# Nanobody variants against a lactose/cellobiose PTS IIA subunit

The target was the lactose/cellobiose-specific IIA subunit of the PTS system from Bacilli.

Target sequence: MEERIFEIIIHGGNARGMAYEALEKARAGEYEEVERLLAECKSEMTLAHNTQTKLVQDEIRGDEIKISLLLIHAQDQLMTAMAEQTLILQMIDMQKEINLLKK

Starting nanobody (VHH), numbered sequentially along the chain: QVQLVESGGGLVQAGGSLRLSCAASGFTVSDNLMAWYRQAPGKQRELVAAIFTAGRTYYADFVKGRFTISRGNAKNTVYLQMNSLSVEDTAVYYCATTDKGDEFLYFKYWGQGTQVTVSS

Co-folded model of the target and the binder:
Amino acid sequence: MEERIFEIIIHGGNARGMAYEALEKARAGEYEEVERLLAECKSEMTLAHNTQTKLVQDEIRGDEIKISLLLIHAQDQLMTAMAEQTLILQMIDMQKEINLLKK
Amino acid sequence: QVQLVESGGGLVQAGGSLRLSCAASGFTVSDNLMAWYRQAPGKQRELVAAIFTAGRTYYADFVKGRFTISRGNAKNTVYLQMNSLSVEDTAVYYCATTDKGDEFLYFKYWGQGTQVTVSS
């Protein structure tokens, strides 16, 4: 139970951090590193999301899920990380265009 | 500035034990979230265990009570005691940490890794 909460927090945090680092690399024009970081970000996001999905499936099957402030925090961090990842992907595309125009 | 150096890997028979060490410099291990990851050939890196600043621990499901993460504050070192090893535990093991006070819990700093090979 706490184990799954920590999985969401750890992997979600990694995914968010990798997304922001990818944006910084895009500003520097280091596009091979951008691709590496985004692939790792996707991998970490998938792990966090799968863990959250398992909790929902367990509750639908009738398992009692204990609600705690830590679980709520894990959930809100995951949702914000997913939203930020989506926006960052758009920002990276925009940054690539900006980099070309500044040539 | 931040440096992590793993040691203690090697060749061990299935059912055996190893103790990995992660010597840290540039920060105090009790102030940071510390973790062990592993990566087997052709597979993605996966979280094995973590220890939080307050001492709470996390273990991946595949550990099944076989591993214990701990820290030795006097030596500024994090340990992974691995027992009942199987061939599936063969991997390079990495120590990792976050920035101090990082609200994202992003593992930014990594060691070079130590090879663990379990023979049948």

All structures and effects described here were predicted by computation, and none was measured in an experiment.

## 1. T57I/E103K

The first variant combined T57I in the binder's CDR2 with E103K in CDR3, and its predicted binding was stronger than that of the starting design. Position 57 only grazed target F6, whether as threonine or isoleucine, and position 103 had no lasting target contact with either charge.

The differences appeared elsewhere. Binder D61 gained a salt bridge with target R4 and no longer sat near the like charge of target E3. Binder F104 came to rest against target Y20, and the backbone of binder L105 formed a hydrogen bond with that of target N14. The benefit may therefore have come from a small adjustment in how the nanobody sat, though it could not be assigned to either replacement. Both were carried forward in the new parent sequence.

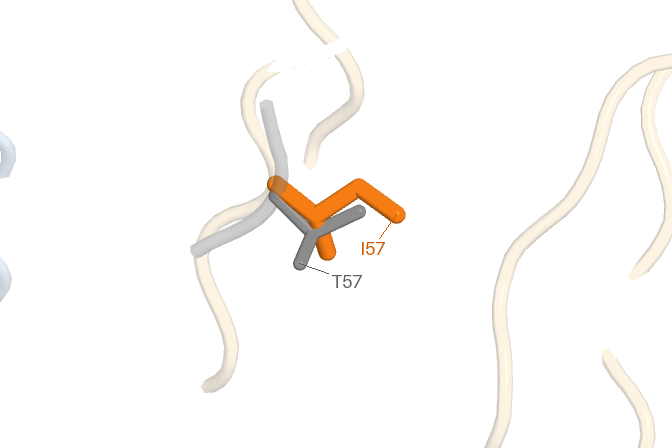
The T57I site, with the old side chain in gray and the new one in orange; target residues, blue in close-ups, are too distant to be drawn here. Only one of the repeated predictions is pictured each time, with dashes for its possible hydrogen bonds; the text counts only contacts that most of the models share.

## 2. R56Y/Y106W

With R56Y in CDR2 and Y106W in CDR3, predicted affinity was far lower than for the parent sequence. Binder R56 had formed a salt bridge with target E2 and leaned on target F6. Binder Y106 had lain against target N14, G17 and M18 while hydrogen bonding to target E21.

The variant could not be placed reliably on the target, so its new contacts were unknown. Tyrosine at 56 removed a positive charge, while tryptophan at 106 added bulk and took away the hydroxyl. Either could have contributed, and neither was kept.

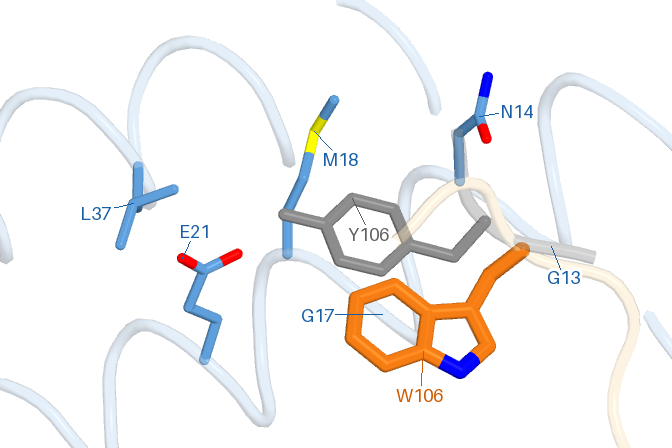
Binder Y106W beside target G13, N14, G17, M18, E21 and L37.

## 3. A50W/L105F/Y106K

A50W in CDR2, together with L105F/Y106K in CDR3, was expected to hurt binding severely. In the parent sequence, binder A50 lay at the edge of contact with target I10, and binder L105 rested on target I9 next to its backbone bond with target N14.

No dependable model of the complex emerged. Tryptophan may have been too large for the space around position 50. Lysine at 106 could in principle pair with target E21, but it offers no flat ring to cover the helix at target G17. The parent sequence was retained.

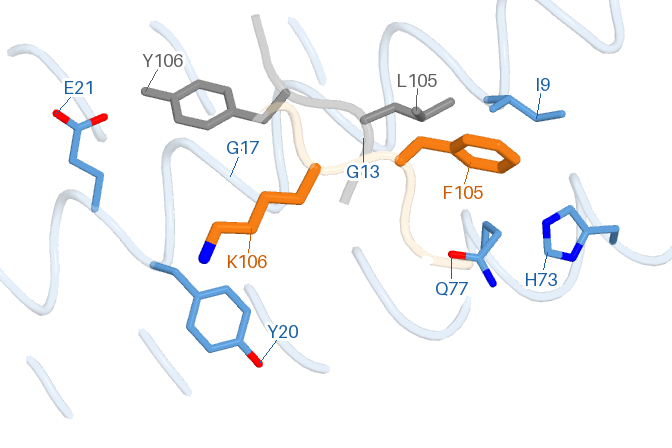
Binder Y106K and L105F with target I9, G13, G17, Y20, E21, H73 and Q77.

## 4. F52V/L105N/Y106Q

Predicted binding was much weaker for F52V/L105N/Y106Q, and the variant was set aside. Binder F52, in CDR2, had covered target F6 and I10, while binder L105 and Y106 had continued along the same helix from target I9 to E21.

All three replacements reduced the nonpolar surface available for burial, valine by being small and the two amides by being polar. That shared loss was a plausible cause, although the binding position was too uncertain to show which mattered most.

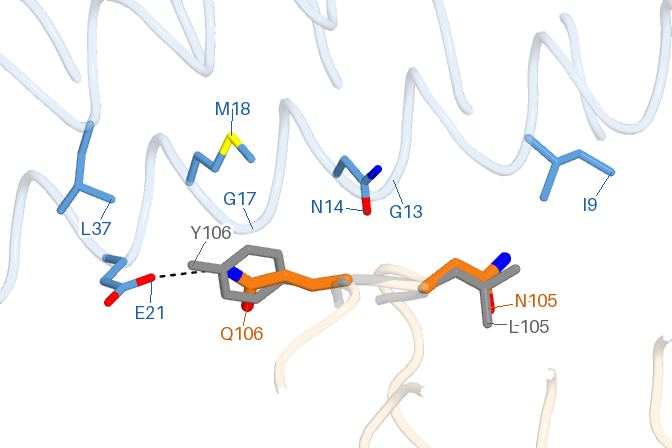
Binder Y106Q and L105N with target I9, G13, N14, G17, M18, E21 and L37.

## 5. R56H/Y58R

The CDR2 pair R56H/Y58R lowered predicted affinity sharply. Binder Y58 had packed against target E3, F6 and E7 and made a hydrogen bond to that last glutamate, close to the salt bridge between binder R56 and target E2.

Arginine might seem suited to such an acidic stretch, but it would not reproduce the fit of a tyrosine ring against target F6. Histidine at 56, mostly neutral, would also be a poor salt bridge partner. Without a trustworthy bound structure these remained inferences, and the parent sequence stood.

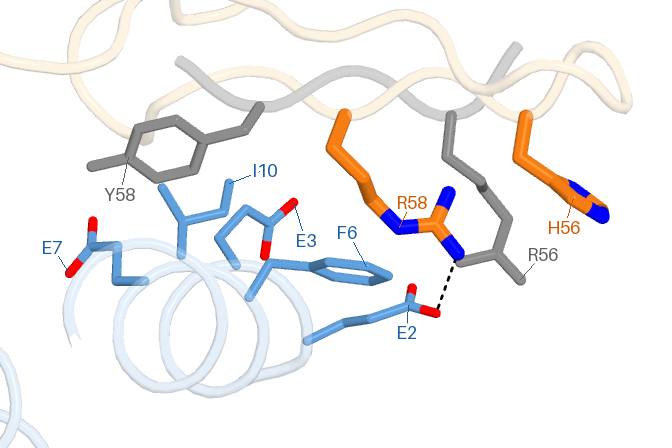
Binder Y58R and R56H near target E2, E3, F6, E7 and I10.

## 6. Y58I/Y106N

Y58I/Y106N replaced a tyrosine in both CDR2 and CDR3, and predicted binding was far weaker. Each tyrosine had combined ring packing with a hydrogen bond to a glutamate, binder Y58 to target E7 and binder Y106 to target E21.

An isoleucine side chain cannot form such a bond, and asparagine probably lacked the reach to do so. The modelling did not settle on a bound arrangement, and the variant was dropped.

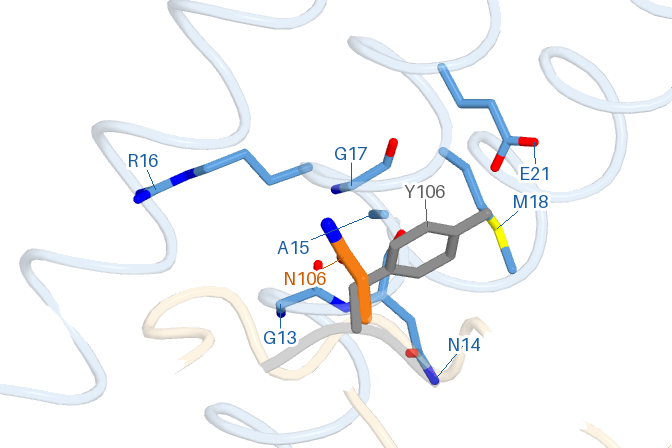
Binder Y106N, with the variant superimposed on the earlier design's pose, beside target G13, N14, A15, R16, G17, M18 and E21.

## 7. Y58W/Y106F

Y58W/Y106F kept both positions aromatic and was expected to hurt greatly. It gave no credible placement on the target and was not carried forward.

Phenylalanine preserved the ring at 106 but lacked the hydroxyl for bonding to target E21. Tryptophan at 58 changed both the size of the ring and the location of the donor available to target E7. Aromatic character alone thus appeared insufficient at one or both sites.

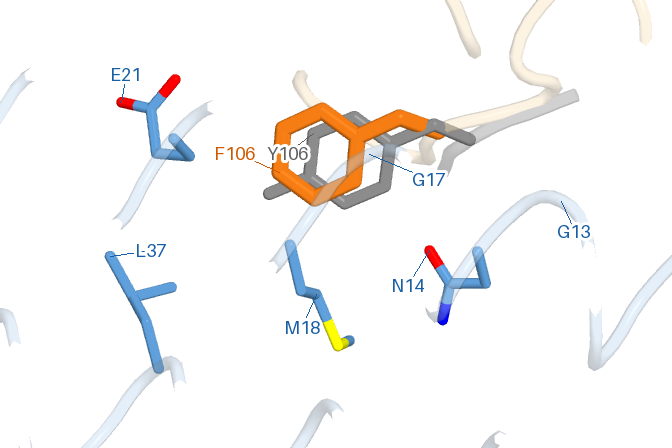
Binder Y106F among target G13, N14, G17, M18, E21 and L37.

## 8. R56S/K100E/L105G

For R56S/K100E/L105G, predicted affinity was lower than for the parent sequence. Binder S56 still touched target F6 but lost the salt bridge with target E2, and position 100 made no persistent contact before or after.

Glycine at 105 gave up the packing on target I9 and the backbone bond to target N14, merely brushing target G13 and N14. Its binder neighbour F104 shifted from target R16 and Y20 to target I9 and H73. This suggested that leucine had helped hold CDR3 in place, though the three replacements were not separated. The parent sequence stayed unchanged.

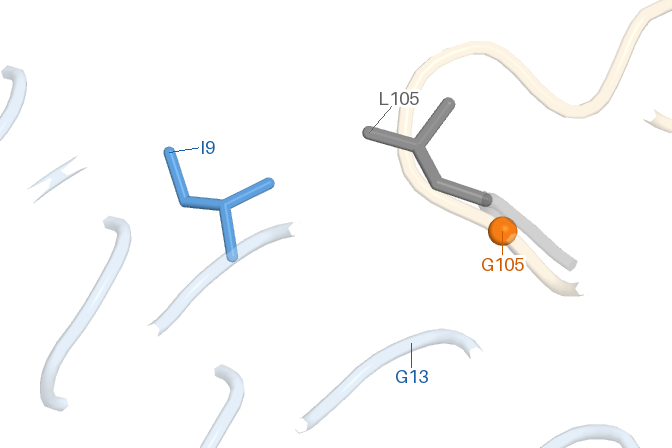
Binder L105G next to target I9 and G13.

## 9. R56K/Y106N/F107N

Much weaker predicted binding followed from R56K/Y106N/F107N, which was discarded. Lysine preserved the charge that had faced target E2, whereas the asparagines removed adjacent rings from CDR3.

Binder F107 had bonded to target N14 through its backbone, which asparagine could in principle also do. The contacts of binder Y106 with target G17, M18 and E21 seemed harder to replace, making that position the likelier cause. The modelled complex was too uncertain to confirm it.

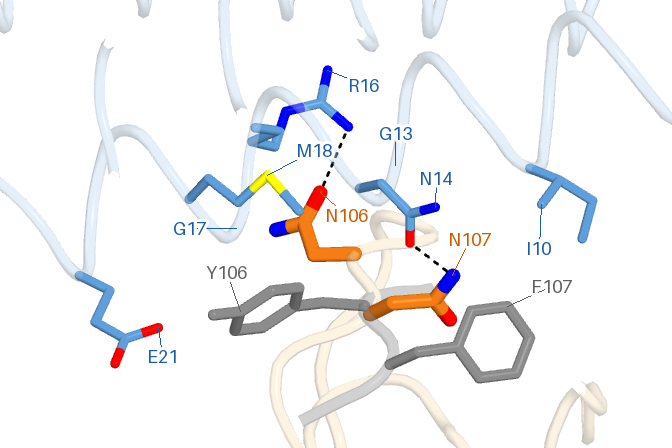
Binder Y106N and F107N with target I10, G13, N14, R16, G17, M18 and E21.

## 10. L105W/Y106W

Placing consecutive tryptophans in CDR3 through L105W/Y106W made predicted affinity far lower. The original leucine and tyrosine had fitted closely along the target helix, one at target I9 and the other over target N14, G17 and M18.

Two indole rings may have been more than this surface could accommodate, and the hydroxyl facing target E21 was gone as well. No reliable binding geometry was obtained, and the parent sequence was kept.

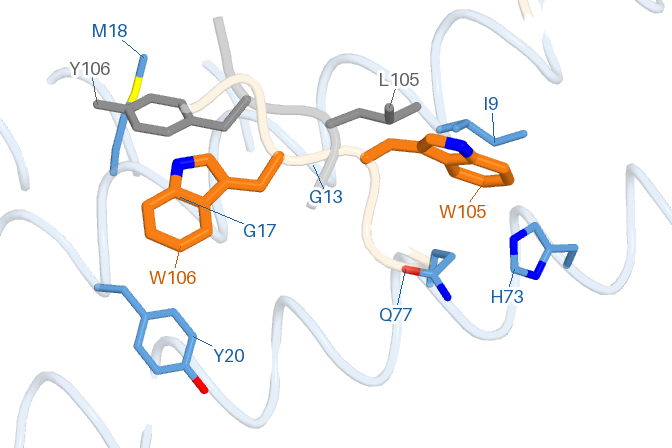
Binder Y106W and L105W with target I9, G13, G17, M18, Y20, H73 and Q77.

## 11. R56S/F107I

R56S in CDR2 with F107I in CDR3 was expected to help, and this variant became the parent sequence. Binder S56 kept the contact with target F6 while giving up the salt bridge to target E2. Binder I107 made the same backbone hydrogen bond to target N14 as phenylalanine had.

No contact was gained, so the contacts did not explain the improvement. The result did indicate that the salt bridge was dispensable in this setting, as can happen when water competes for a charged pair.

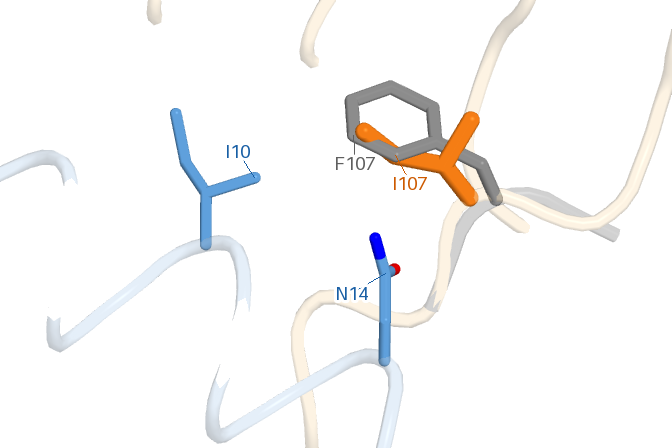
Binder F107I beside target I10 and N14.

## 12. A54D/S56R/L105G

Against the new parent sequence, A54D/S56R/L105G had far weaker predicted binding and was not adopted. Binder A54 had made no regular target contact, binder S56 had touched target F6, and binder L105 had shared a backbone hydrogen bond with target N14.

The variant's position on the target was unresolved. Arginine at 56 had been compatible with a defined complex earlier, so suspicion fell more on the other replacements. Glycine could have loosened CDR3, and aspartate added negative charge to a loop facing an acidic part of the target.

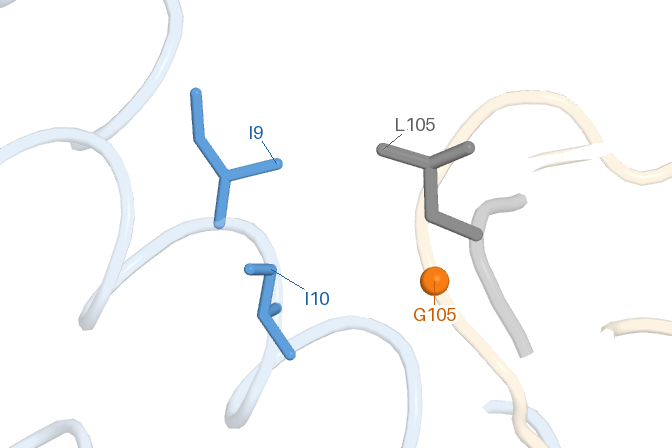
Binder L105G with target I9 and I10.

## 13. S56R/L105W

Predicted affinity fell steeply with S56R/L105W, leaving the parent sequence in place. No convincing complex showed whether the contact of binder position 56 with target F6, or the backbone bond from position 105 to target N14, survived.

Variants carrying larger, smaller and more polar residues at 105 had now all fared worse. Leucine may have supported the local loop shape particularly well, although it was never replaced alone.

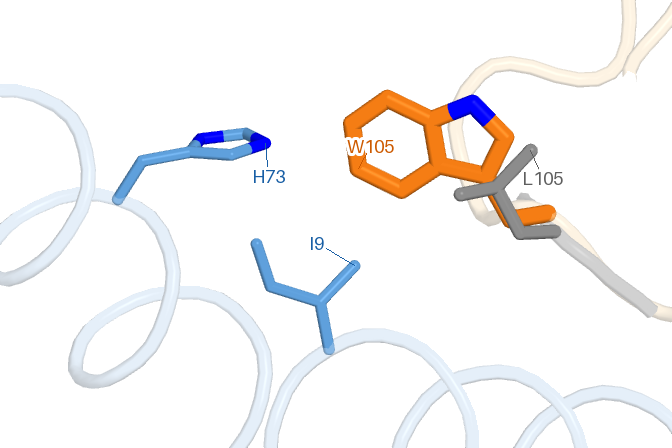
Binder L105W near target I9 and H73.

## 14. I57L/Y106N

The combination I57L/Y106N was expected to hurt binding badly and was not retained. Binder I57 had only skimmed target E3 and F6, whereas binder Y106 had covered target G17 and M18 and bonded to target E21.

The new contacts could not be read with confidence. Exchanging isoleucine for its isomer at the rim was chemically mild, so the loss of the tyrosine was the more probable explanation.

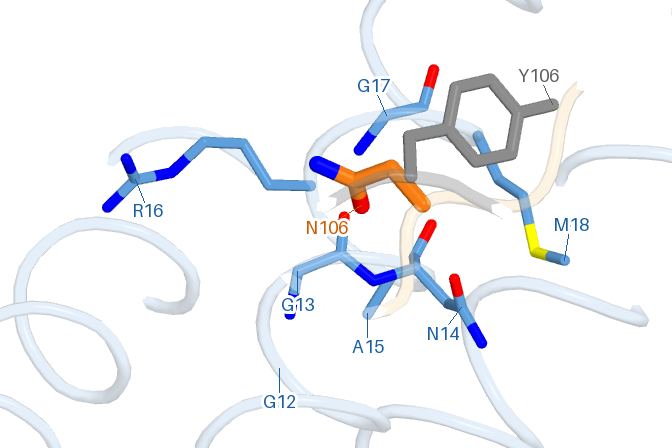
Binder Y106N, with the variant overlaid on the earlier design's pose, alongside target residues G12 through M18.

## 15. L33P/L105G

L33P in CDR1 and L105G in CDR3 together gave much lower predicted affinity. Binder L33 had made only glancing contact with target I10, and binder L105 had supplied its backbone bond to target N14.

Both replacements could act on the main chain, since proline restricts it and removes an amide hydrogen, while glycine frees it. A disturbed loop shape was a reasonable guess, but there was no well-defined complex to inspect. The parent sequence continued unchanged.

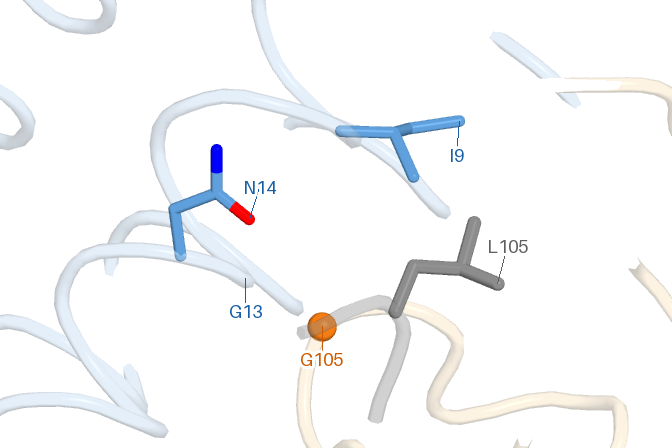
Binder L105G beside target I9, G13 and N14.

## 16. I57L/Y59K/I107H

With I57L/Y59K in CDR2 and I107H in CDR3, predicted binding was stronger, and all three entered the parent sequence. Binder L57 lightly touched target F6. Binder K59 only grazed target E3, to which Y59 had made a backbone hydrogen bond. Binder H107 preserved the backbone bond to target N14, and binder F104 gained packing against target G17.

Lysine may have suited the acidic surroundings of target E3, and histidine may have helped CDR3 settle against the helix, but their contributions were not isolated. The tolerance of I57L here also pointed further toward Y106N as the problem in variant 14.

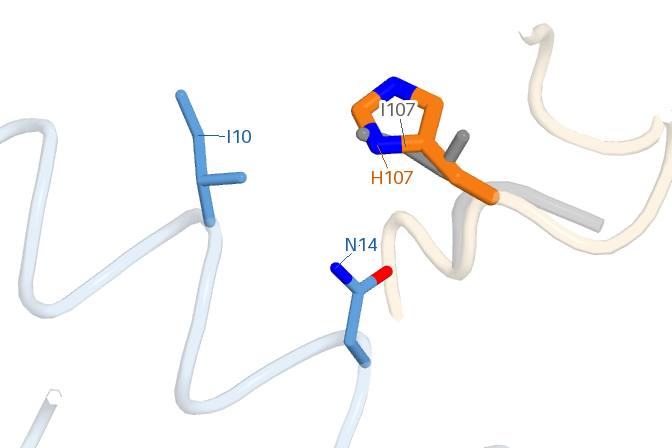
Binder I107H with target I10 and N14.

## 17. L33I/H107L

L33I/H107L had lower predicted affinity than the updated parent sequence and was set aside. Isoleucine at binder position 33 lost the faint contact with target I10, while binder L107 maintained the backbone hydrogen bond to target N14.

These small differences did not readily account for the decline. A preference for histidine at 107 was possible, as was an effect of the β-branched isoleucine on the nanobody's own packing.

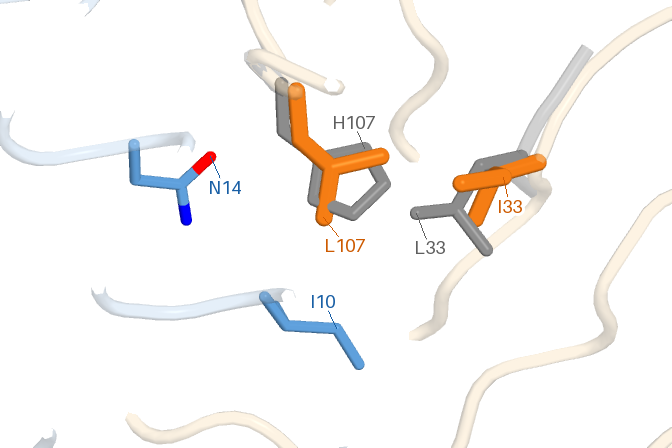
Binder H107L and L33I near target I10 and N14.

## 18. S56I/Y106S

Predicted binding was far weaker after S56I/Y106S, so the parent sequence was retained. Binder S56 had sat against target F6, and binder Y106 had spanned target N14, G17 and M18 to reach target E21.

Serine at 106 kept a hydroxyl, but on a side chain probably too short to cover that distance. Read with variant 7, this suggested that ring and hydroxyl were needed together. The variant had no dependable bound structure, however, and a cost from isoleucine at 56 could not be excluded.

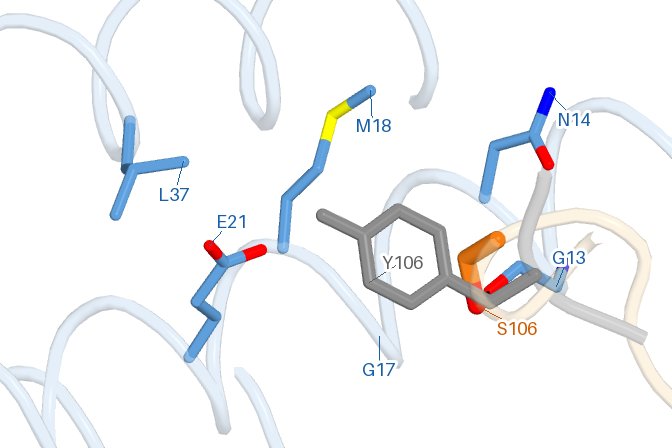
Binder Y106S with target G13, N14, G17, M18, E21 and L37.

## 19. L57I/H107F

L57I/H107F restored two earlier residues and was expected to hurt by a large margin. Binder I57 brushed target F6 just as leucine had. Binder F107 kept the backbone bond to target N14 and added packing against it, while binder F104 lost its contact with target G17.

The larger ring at 107 may have nudged CDR3 away from a better fit, but the modest contact changes did not explain the size of the drop. Neither replacement was carried forward.

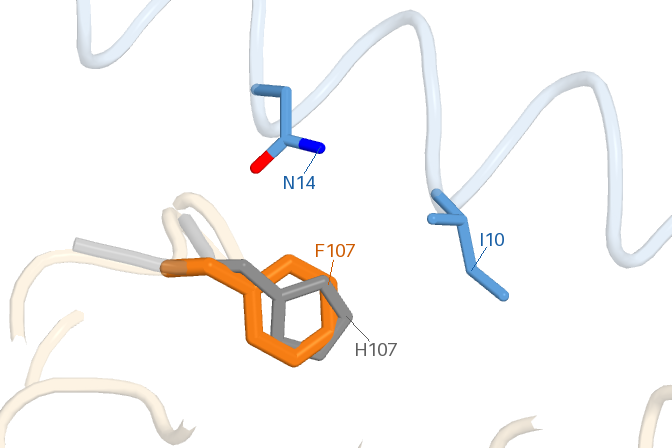
Binder H107F beside target I10 and N14.

## The resulting design and what the target favored

The best design overall was variant 16, which carried R56S/T57L/Y59K/E103K/F107H relative to the start. Its predicted binding was far stronger than that of the starting nanobody, and its interface was modelled with confidence.

Final sequence: QVQLVESGGGLVQAGGSLRLSCAASGFTVSDNLMAWYRQAPGKQRELVAAIFTAGSLYKADFVKGRFTISRGNAKNTVYLQMNSLSVEDTAVYYCATTDKGDKFLYHKYWGQGTQVTVSS

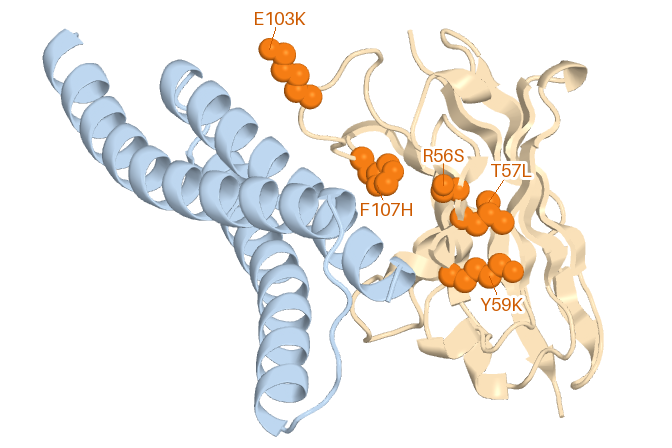
The whole final complex, with the target in pale blue, the binder in pale orange and the side chains that differ from the start as orange spheres.

The predictions favored a binder that laid aromatic side chains along the target helix from E3 to E21. In CDR2, F52 and Y58 covered target F6 and I10, with Y58 also bonding to target E7. In CDR3, F104 lay against target R16, G17 and Y20, while Y106 covered target N14, G17 and M18 and bonded to target E21. Tyrosine appeared best at both 58 and 106, probably because it joined a packing surface to a donor for glutamate.

The binder's framework also carried part of the final interface, though it was never varied. Y37 hydrogen bonded to target N14, and L47 rested on target I10 and H11. Binder R45 formed salt bridges with target E40 and E44, and binder D61 paired with target R4 while remaining near the like charge of target E7.

The predicted gains came from replacements around this core. The favored binder combination had a small serine at 56, leucine at 57, lysines at 59 and 103, and histidine at 107, whose backbone bonded to target N14. The predictions argued against replacing either interface tyrosine, and against exchanging binder L105 for glycine, asparagine or a bulky ring, even though that leucine was not among the main final contacts. Because every variant changed several residues, these preferences were best supported as combinations, with the most consistent evidence for keeping binder Y106.